Fitting a helical minibinder to a SnoaL-like protein

The starting design is a 69-residue minibinder with two helices, the second of which lies across a helix and several strands of its target, a SnoaL-like domain-containing protein from Acinetobacter.

Target sequence: MTLTDIAICFSTGQFSRIQQHFSETITWEIVGEQRLSGFDQVLKHCQSIEHYFTTVPHEFHIQAIHETGHHVIVQGEAQFHDAKQTSRISACDVYTFNTLIQLVQIQSYCISIQ

Starting design: SELDERERELEERLRELKRELAEAERAYEEDPSEENEGEVMRVDGAMWMTFRMLAGVRTEKRREAAAQQ

Predicted starting complex, target first:
Amino acid sequence: MTLTDIAICFSTGQFSRIQQHFSETITWEIVGEQRLSGFDQVLKHCQSIEHYFTTVPHEFHIQAIHETGHHVIVQGEAQFHDAKQTSRISACDVYTFNTLIQLVQIQSYCISIQ
Amino acid sequence: SELDERERELEERLRELKRELAEAERAYEEDPSEENEGEVMRVDGAMWMTFRMLAGVRTEKRREAAAQQ
């Protein structure tokens, strides 16, 4: 898998396909709200989210991808239907990799649409 | 405002989800079945998504506040 392939899987919630690429020091931040640190915390929440999406319809539409050096930026729009509401989030997910093609940092910048 | 109302709704939902998570975790502790594990995961995933929505609303509020100054 390329760096871009890994980033796409993460942004689209296909975590089980890419868990082998998580570094031990991986961090995941919803910028301004929450931060997870370490392989165990990130994996636990990824598994929970993947399970949650089996119970709630969801979509992620990629609008742009930028790859530079050991970084990938995925811009897209998430939509999901929870509690009979459709929620839309514009997201800019910034992925940082080490030289062993391991994911070391995810920063998600979110803004609500409507 | 509309953003203030949405933020309050999301904060209330987060409080409800935290209560549900505590109950689901207690149920799993008493009976570590696949069904109870799934409920913990469902609520935990819902909470994570709620944090994303809350981040989005708060970002838009900051943008609107800055534009008014």

At the center of the interface, binder Trp48 and Met49 sit among largely hydrophobic target side chains. Farther along, binder Gly56 and Thr59 hydrogen-bond to the backbone of a target strand, while the first helix adds polar contacts, including a salt bridge from Arg13 to target Asp82. All structures and effects here are computed from models of the interface, not measured. Each round mutates the binder, starting from the best design so far.

Round 1 changes phenylalanine 51, which rests against target Gln34, to glutamate. The modelled interface deteriorates sharply, and the binder can no longer be placed reliably. A negative charge near target Glu33 is probably a poor substitute for an aromatic face.

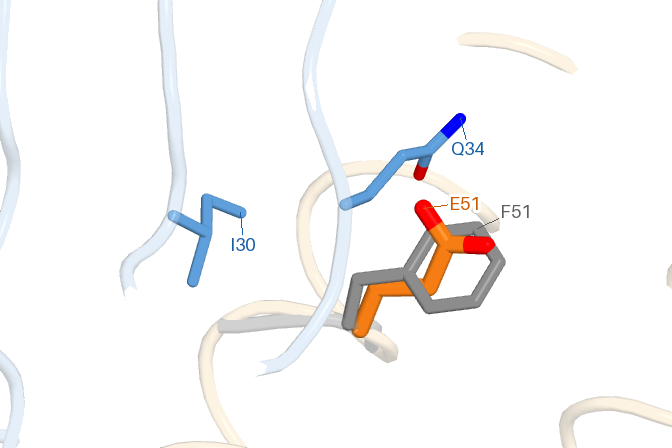
Phenylalanine 51 to glutamate near target Ile30 and Gln34, with the old side chain gray, the new one orange and target residues blue. Here and below, any dashes link polar atoms that lie close in one sampled model; the discussion ignores those that don't recur across predictions.

Round 2 combines alanine 46 to isoleucine, alanine 55 to leucine and arginine 58 to tyrosine. Binder Ala46 touches target Tyr52; the others touch target Glu33, the arginine through a salt bridge. Predicted binding is far weaker, with no dependable binding mode. Crowding or the loss of charge could be responsible.

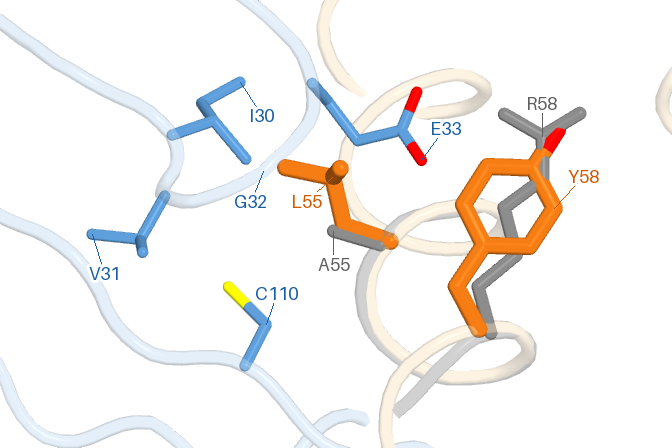
Alanine 55 to leucine and arginine 58 to tyrosine, overlaid on the earlier pose near target Ile30 and Glu33.

Round 3 makes arginine 6 to threonine, aspartate 44 to histidine and leucine 54 to asparagine. The arginine hydrogen-bonds to target Gln85 and Ser87, the aspartate to target His45 and Ser48, and the leucine grazes target Glu33. Predicted affinity decreases steeply. The binder's position becomes uncertain, perhaps because those hydrogen bonds help orient it.

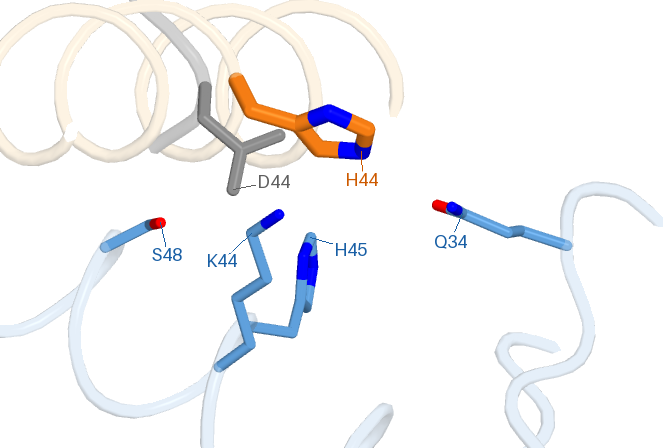
Aspartate 44 to histidine beside target His45 and Ser48.

Round 4 pairs glycine 45 to isoleucine with glycine 56 to valine. The first glycine skims target Ser48, Ile49 and Tyr52; the second shares a backbone hydrogen bond with target Ser112. The pair is expected to hurt badly, and no trustworthy complex emerges. Branched side chains may not fit where the backbone approaches so closely.

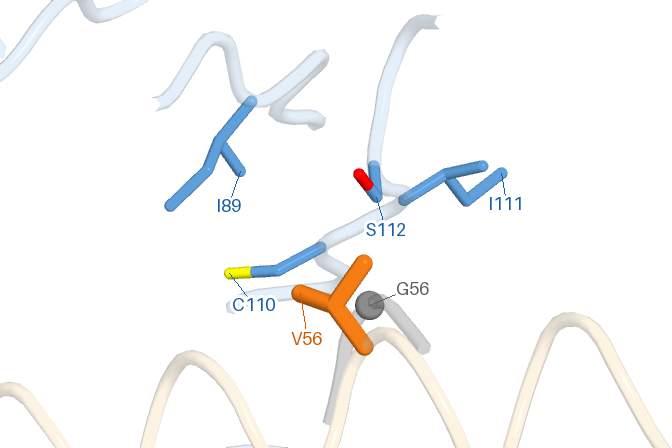
Glycine 56 to valine near target Ile89, Cys110 and Ser112.

Round 5 changes only tryptophan 48 to phenylalanine. The tryptophan nestles among target Trp28, Ile30, Gln34, Leu36 and Ile49. Predicted binding is much weaker and the placement unreliable, which suggests that the smaller ring fills this site less well.

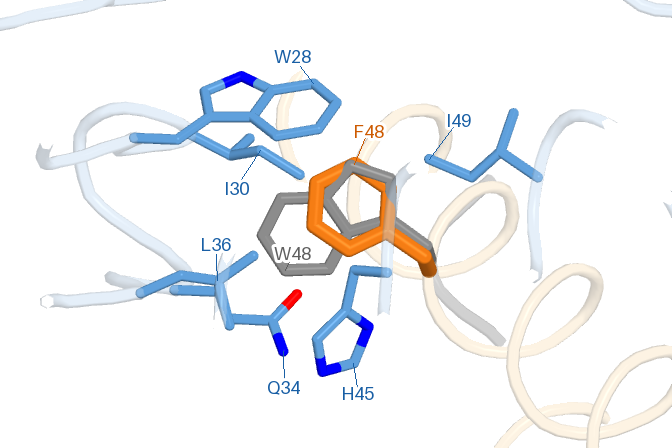
Tryptophan 48 to phenylalanine among target Trp28, Ile30, Leu36 and Ile49.

Round 6 repeats tryptophan 48 to phenylalanine, adding glutamate 16 to glutamine and methionine 53 to leucine. The glutamate has no consistent partner; the methionine's side chain meets target Phe80, Ser87 and Ile89. The modelled interface deteriorates. Binder Phe48 loses target Gln34, Leu53 loses target Phe80, and binder Val57 loses its backbone hydrogen bond to target Ser112. Shorter reach may explain the decline, but the contacts do not show why it is milder than in round 5.

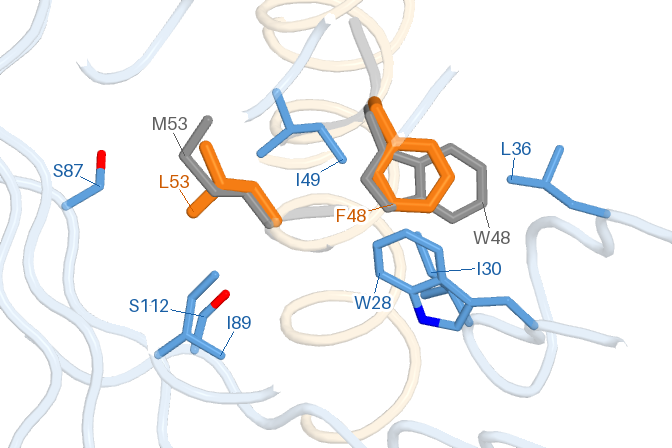
Tryptophan 48 to phenylalanine and methionine 53 to leucine, with target Trp28, Ile30, Ser87 and Ile89.

Round 7 brings phenylalanine 51 to tyrosine and glutamate 60 to glutamine, at positions touching target Gln34 and Ile111, respectively. Predicted affinity increases, and both mutations are carried forward. Each keeps its partner, while binder Val57 loses its hydrogen bond to target Ser112, so the contacts leave the gain unexplained. Unlike the glutamate of round 1, tyrosine preserves the aromatic ring.

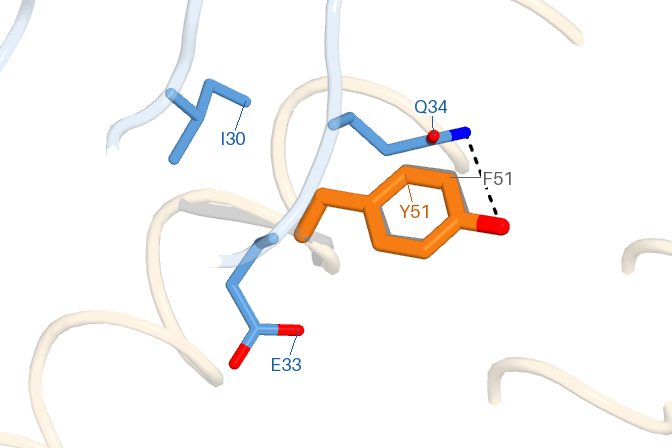
Phenylalanine 51 to tyrosine beside target Glu33 and Gln34.

Round 8 joins glycine 45 to methionine, close against the target helix, with tryptophan 48 to phenylalanine, in the site around target Ile30 and Ile49. The modelled interface deteriorates severely, leaving no clear docking position. The smaller ring is already costly alone, and bulk at position 45 may add crowding.

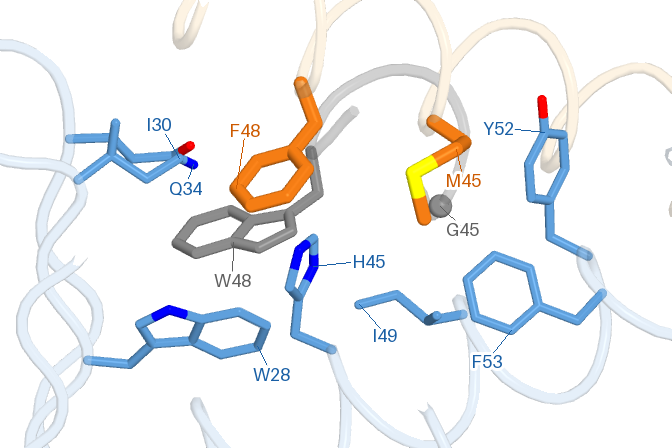
Glycine 45 to methionine and tryptophan 48 to phenylalanine near target Trp28, Ile49 and Tyr52.

Round 9 tries methionine 41 to leucine, tryptophan 48 to phenylalanine and tyrosine 51 to arginine. The methionine lies on target Gln47, Ser48 and His51, and both aromatics touch target Gln34. Predicted binding is far weaker, and the model cannot settle on an arrangement. Reduced aromatic packing is a plausible cause.

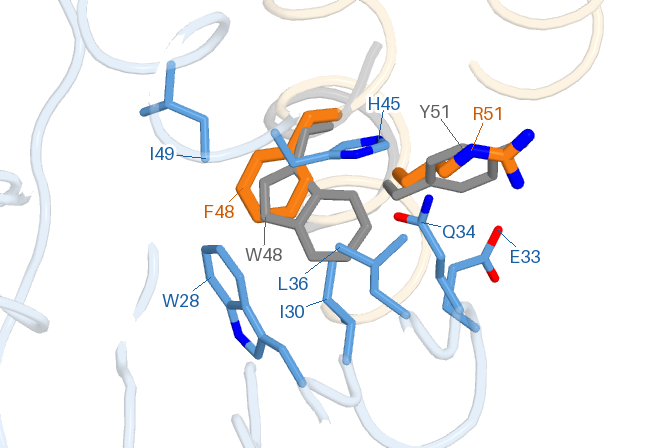
Tryptophan 48 to phenylalanine and tyrosine 51 to arginine near target Ile30, Glu33 and Gln34.

Round 10 changes glycine 38, whose backbone hydrogen-bonds to target His51, to leucine. This is expected to help, and it joins the best design so far. The hydrogen bond survives and the leucine now leans on the same histidine, apparently adding packing at little cost.

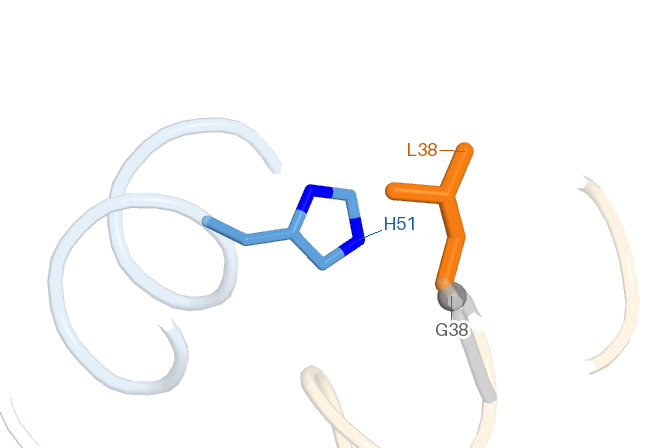
Glycine 38 to leucine beside target His51.

Round 11 changes serine 33 to threonine, in a binder loop with no lasting target contact. Predicted affinity is essentially unchanged, and the mutation is not kept. Threonine finds no partner either, as seems reasonable for a conservative change outside the interface.

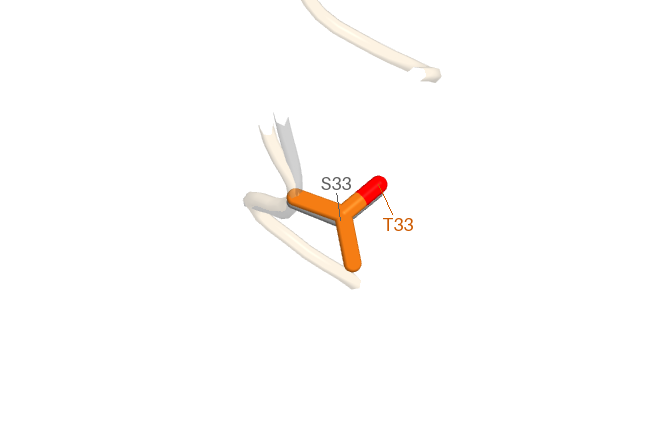
Serine 33 to threonine, with no target residue close enough to draw.

Round 12 makes arginine 42 to leucine, methionine 49 to arginine and arginine 52 to lysine. The arginines touch target Thr55 and Ile30, respectively, and the methionine sits among target Ile49, Tyr52, Phe53 and Phe80. Predicted affinity decreases greatly. Binder Arg49 hydrogen-bonds to target Tyr52 and His81 but loses target Ile49 and Phe53. Binder Lys52 gains a hydrogen bond to target Ser108, while the salt bridge to target Asp82 disappears. The new hydrogen bonds probably cannot repay the cost of putting a charge in a hydrophobic cluster, though no mutation is isolated.

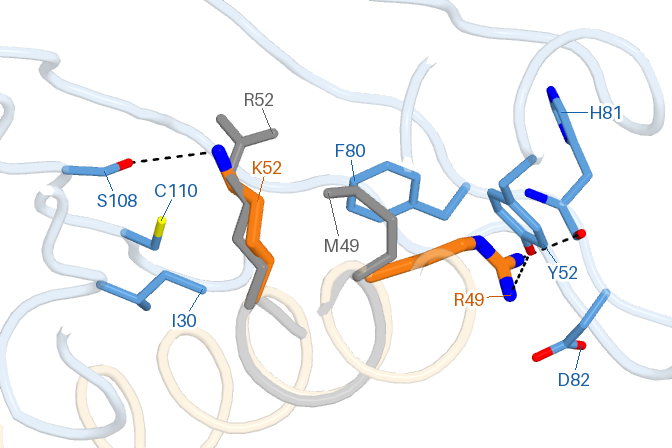
Methionine 49 to arginine and arginine 52 to lysine with target Tyr52, Phe80, His81 and Ser108.

Round 13 combines arginine 42 to lysine, valine 57 to asparagine and arginine 58 to histidine. In that order, the old residues rest on target Thr55, brush target Ser112 and form a salt bridge with target Glu33. Predicted binding is weaker. Binder Asn57 gains a backbone hydrogen bond to that serine, but Lys42 hardly reaches the target and His58 offers the glutamate only a hydrogen bond. Arginine's reach and dependable charge are probably missed.

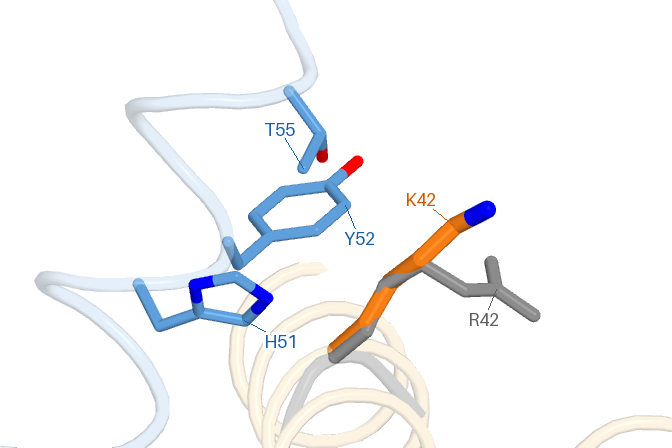
Arginine 42 to lysine near target His51, Tyr52 and Thr55.

Round 14 introduces arginine 52 to alanine, alanine 55 to threonine and glutamine 60 to aspartate, at positions contacting target Ile30, Glu33 and Ile111, respectively. The modelled interface deteriorates markedly. Although binder Thr55 picks up target Ile30, the new alanine and aspartate make only glancing contact, and binder Trp48 and Met49 lose target Trp28 and Ile49. The shortened side chains likely leave the strands poorly covered.

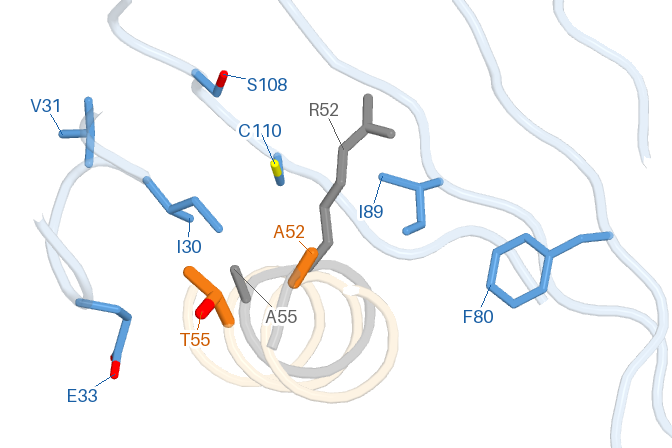
Arginine 52 to alanine and alanine 55 to threonine near target Ile30, Glu33 and Cys110.

Round 15 pairs tryptophan 48 to isoleucine, in the central hydrophobic site, with valine 57 to serine, at a light contact with target Ser112. Together they are expected to hurt. Binder Ser57 gains a backbone hydrogen bond there, but Ile48 reaches only target His45 and Ile49. Isoleucine seems too short to span from the target's helix to its strands.

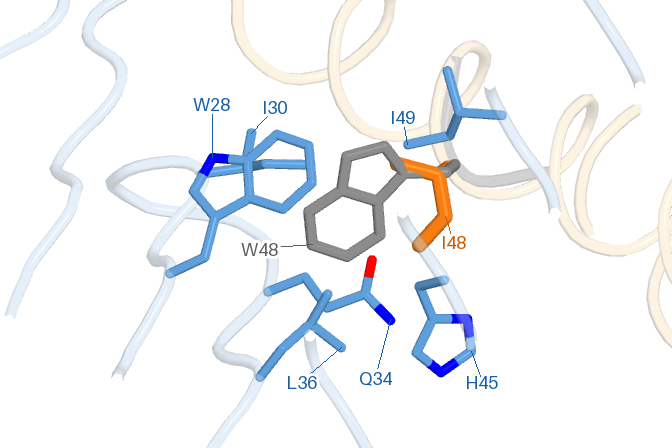
Tryptophan 48 to isoleucine with target Trp28, Ile30, His45 and Ile49.

Round 16 takes tryptophan 48 to isoleucine again, now with glycine 56 to glutamine and arginine 58 to tyrosine, replacing residues bonded to target Ser112 and Glu33. Predicted affinity decreases drastically, and the binding geometry is unresolved. Disturbing the core, a close backbone approach and a salt bridge together is probably too much.

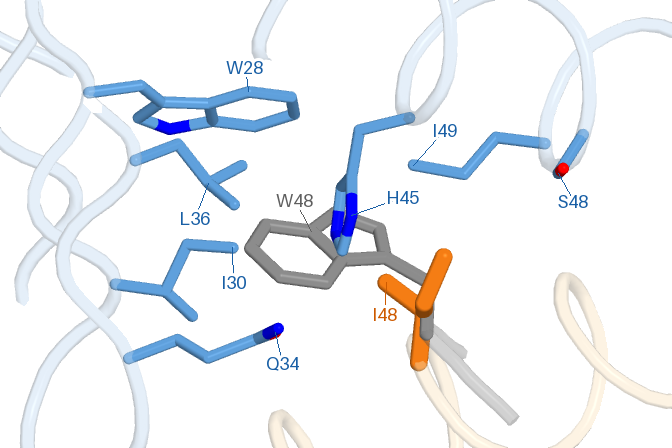
Tryptophan 48 to isoleucine near target Gln34, Leu36, Ser48 and Ile49.

Round 17 changes arginine 6 to glycine and leucine 54 to proline. The arginine hydrogen-bonds to target Ser87, while the leucine only skims target Glu33. Predicted binding is much weaker, without a convincing placement. Glycine and proline both tend to destabilize helices, so the binder's own fold may suffer.

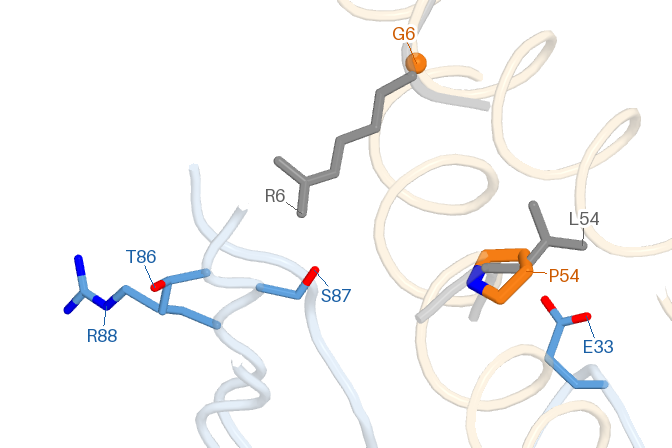
Arginine 6 to glycine and leucine 54 to proline with target Glu33 and Ser87.

Round 18 tries arginine 6 to valine, leucine 38 to methionine and leucine 54 to aspartate, positions next to target Ser87, His51 and Glu33, respectively. The set is expected to hurt greatly, and where the binder sits is unclear. Losing the arginine's hydrogen bond or placing an acid near the target glutamate could each contribute.

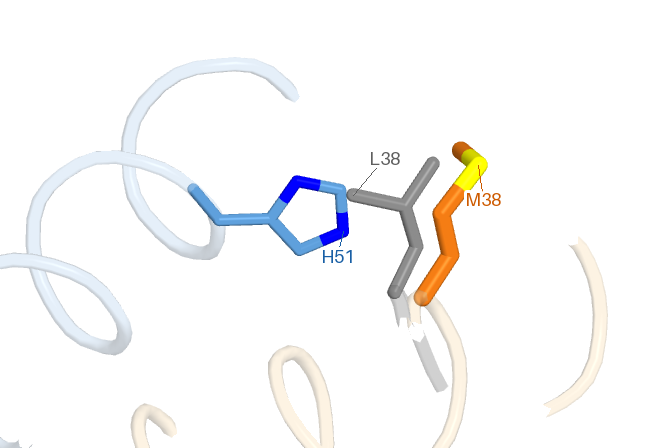
Leucine 38 to methionine beside target His51.

Round 19 makes arginine 52 to phenylalanine, methionine 53 to alanine and glutamine 68 to asparagine. The arginine touches target Ile30, the methionine touches target Ser87 and Ile89, and the glutamine has no regular partner. The modelled interface improves, and all three are kept. Binder Phe52 packs against target Trp28, Ile30 and Cys110, while the alanine makes only faint contact and the asparagine stays free. Binder Trp48 trades target Trp28 for packing and a hydrogen bond with target His45. An aromatic ring plausibly suits this nonpolar patch, although its share of the gain is not isolated.

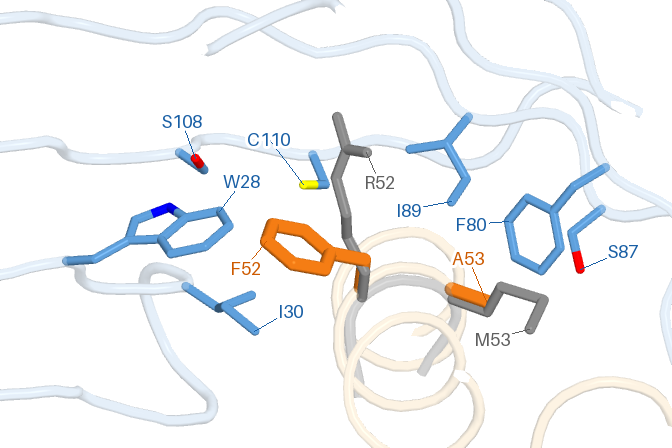
Arginine 52 to phenylalanine and methionine 53 to alanine with target Trp28, Ile30, Ile89 and Cys110.

This is the best design overall, with far stronger predicted binding than the start. It carries the new residues Leu38, Tyr51, Phe52, Ala53, Gln60 and Asn68.

Final design: SELDERERELEERLRELKRELAEAERAYEEDPSEENELEVMRVDGAMWMTYFALAGVRTQKRREAAANQ

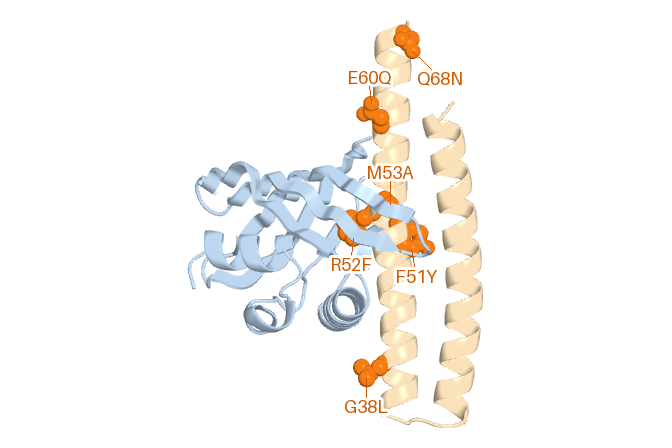
The whole final complex, with the target pale blue, the binder pale orange and side chains that differ from the start as orange spheres.

Against this target, the predictions favor a helix with a large hydrophobic center: tryptophan at 48 spanning the target's helix and strands, methionine at 49 among target Tyr52, Phe53 and Phe80, and an aromatic ring at 51 against target Gln34. Phenylalanine at 52 fits well, at least beside alanine at 53, and leucine at 38 extends the packing to target His51. Around this center, the favored designs retain polar links from binder Arg6, Arg13, Asp44 and Arg58 to target Ser87, Asp82, His45 and Glu33, respectively.

The predictions most directly disfavor shrinking position 48 or placing an acid at 51. More tentatively, since those mutations come in combination, they argue against bulk at binder Gly45 and Gly56, charge at 49, removing the salt bridge at 58, and polar or helix-breaking replacements for binder Leu54.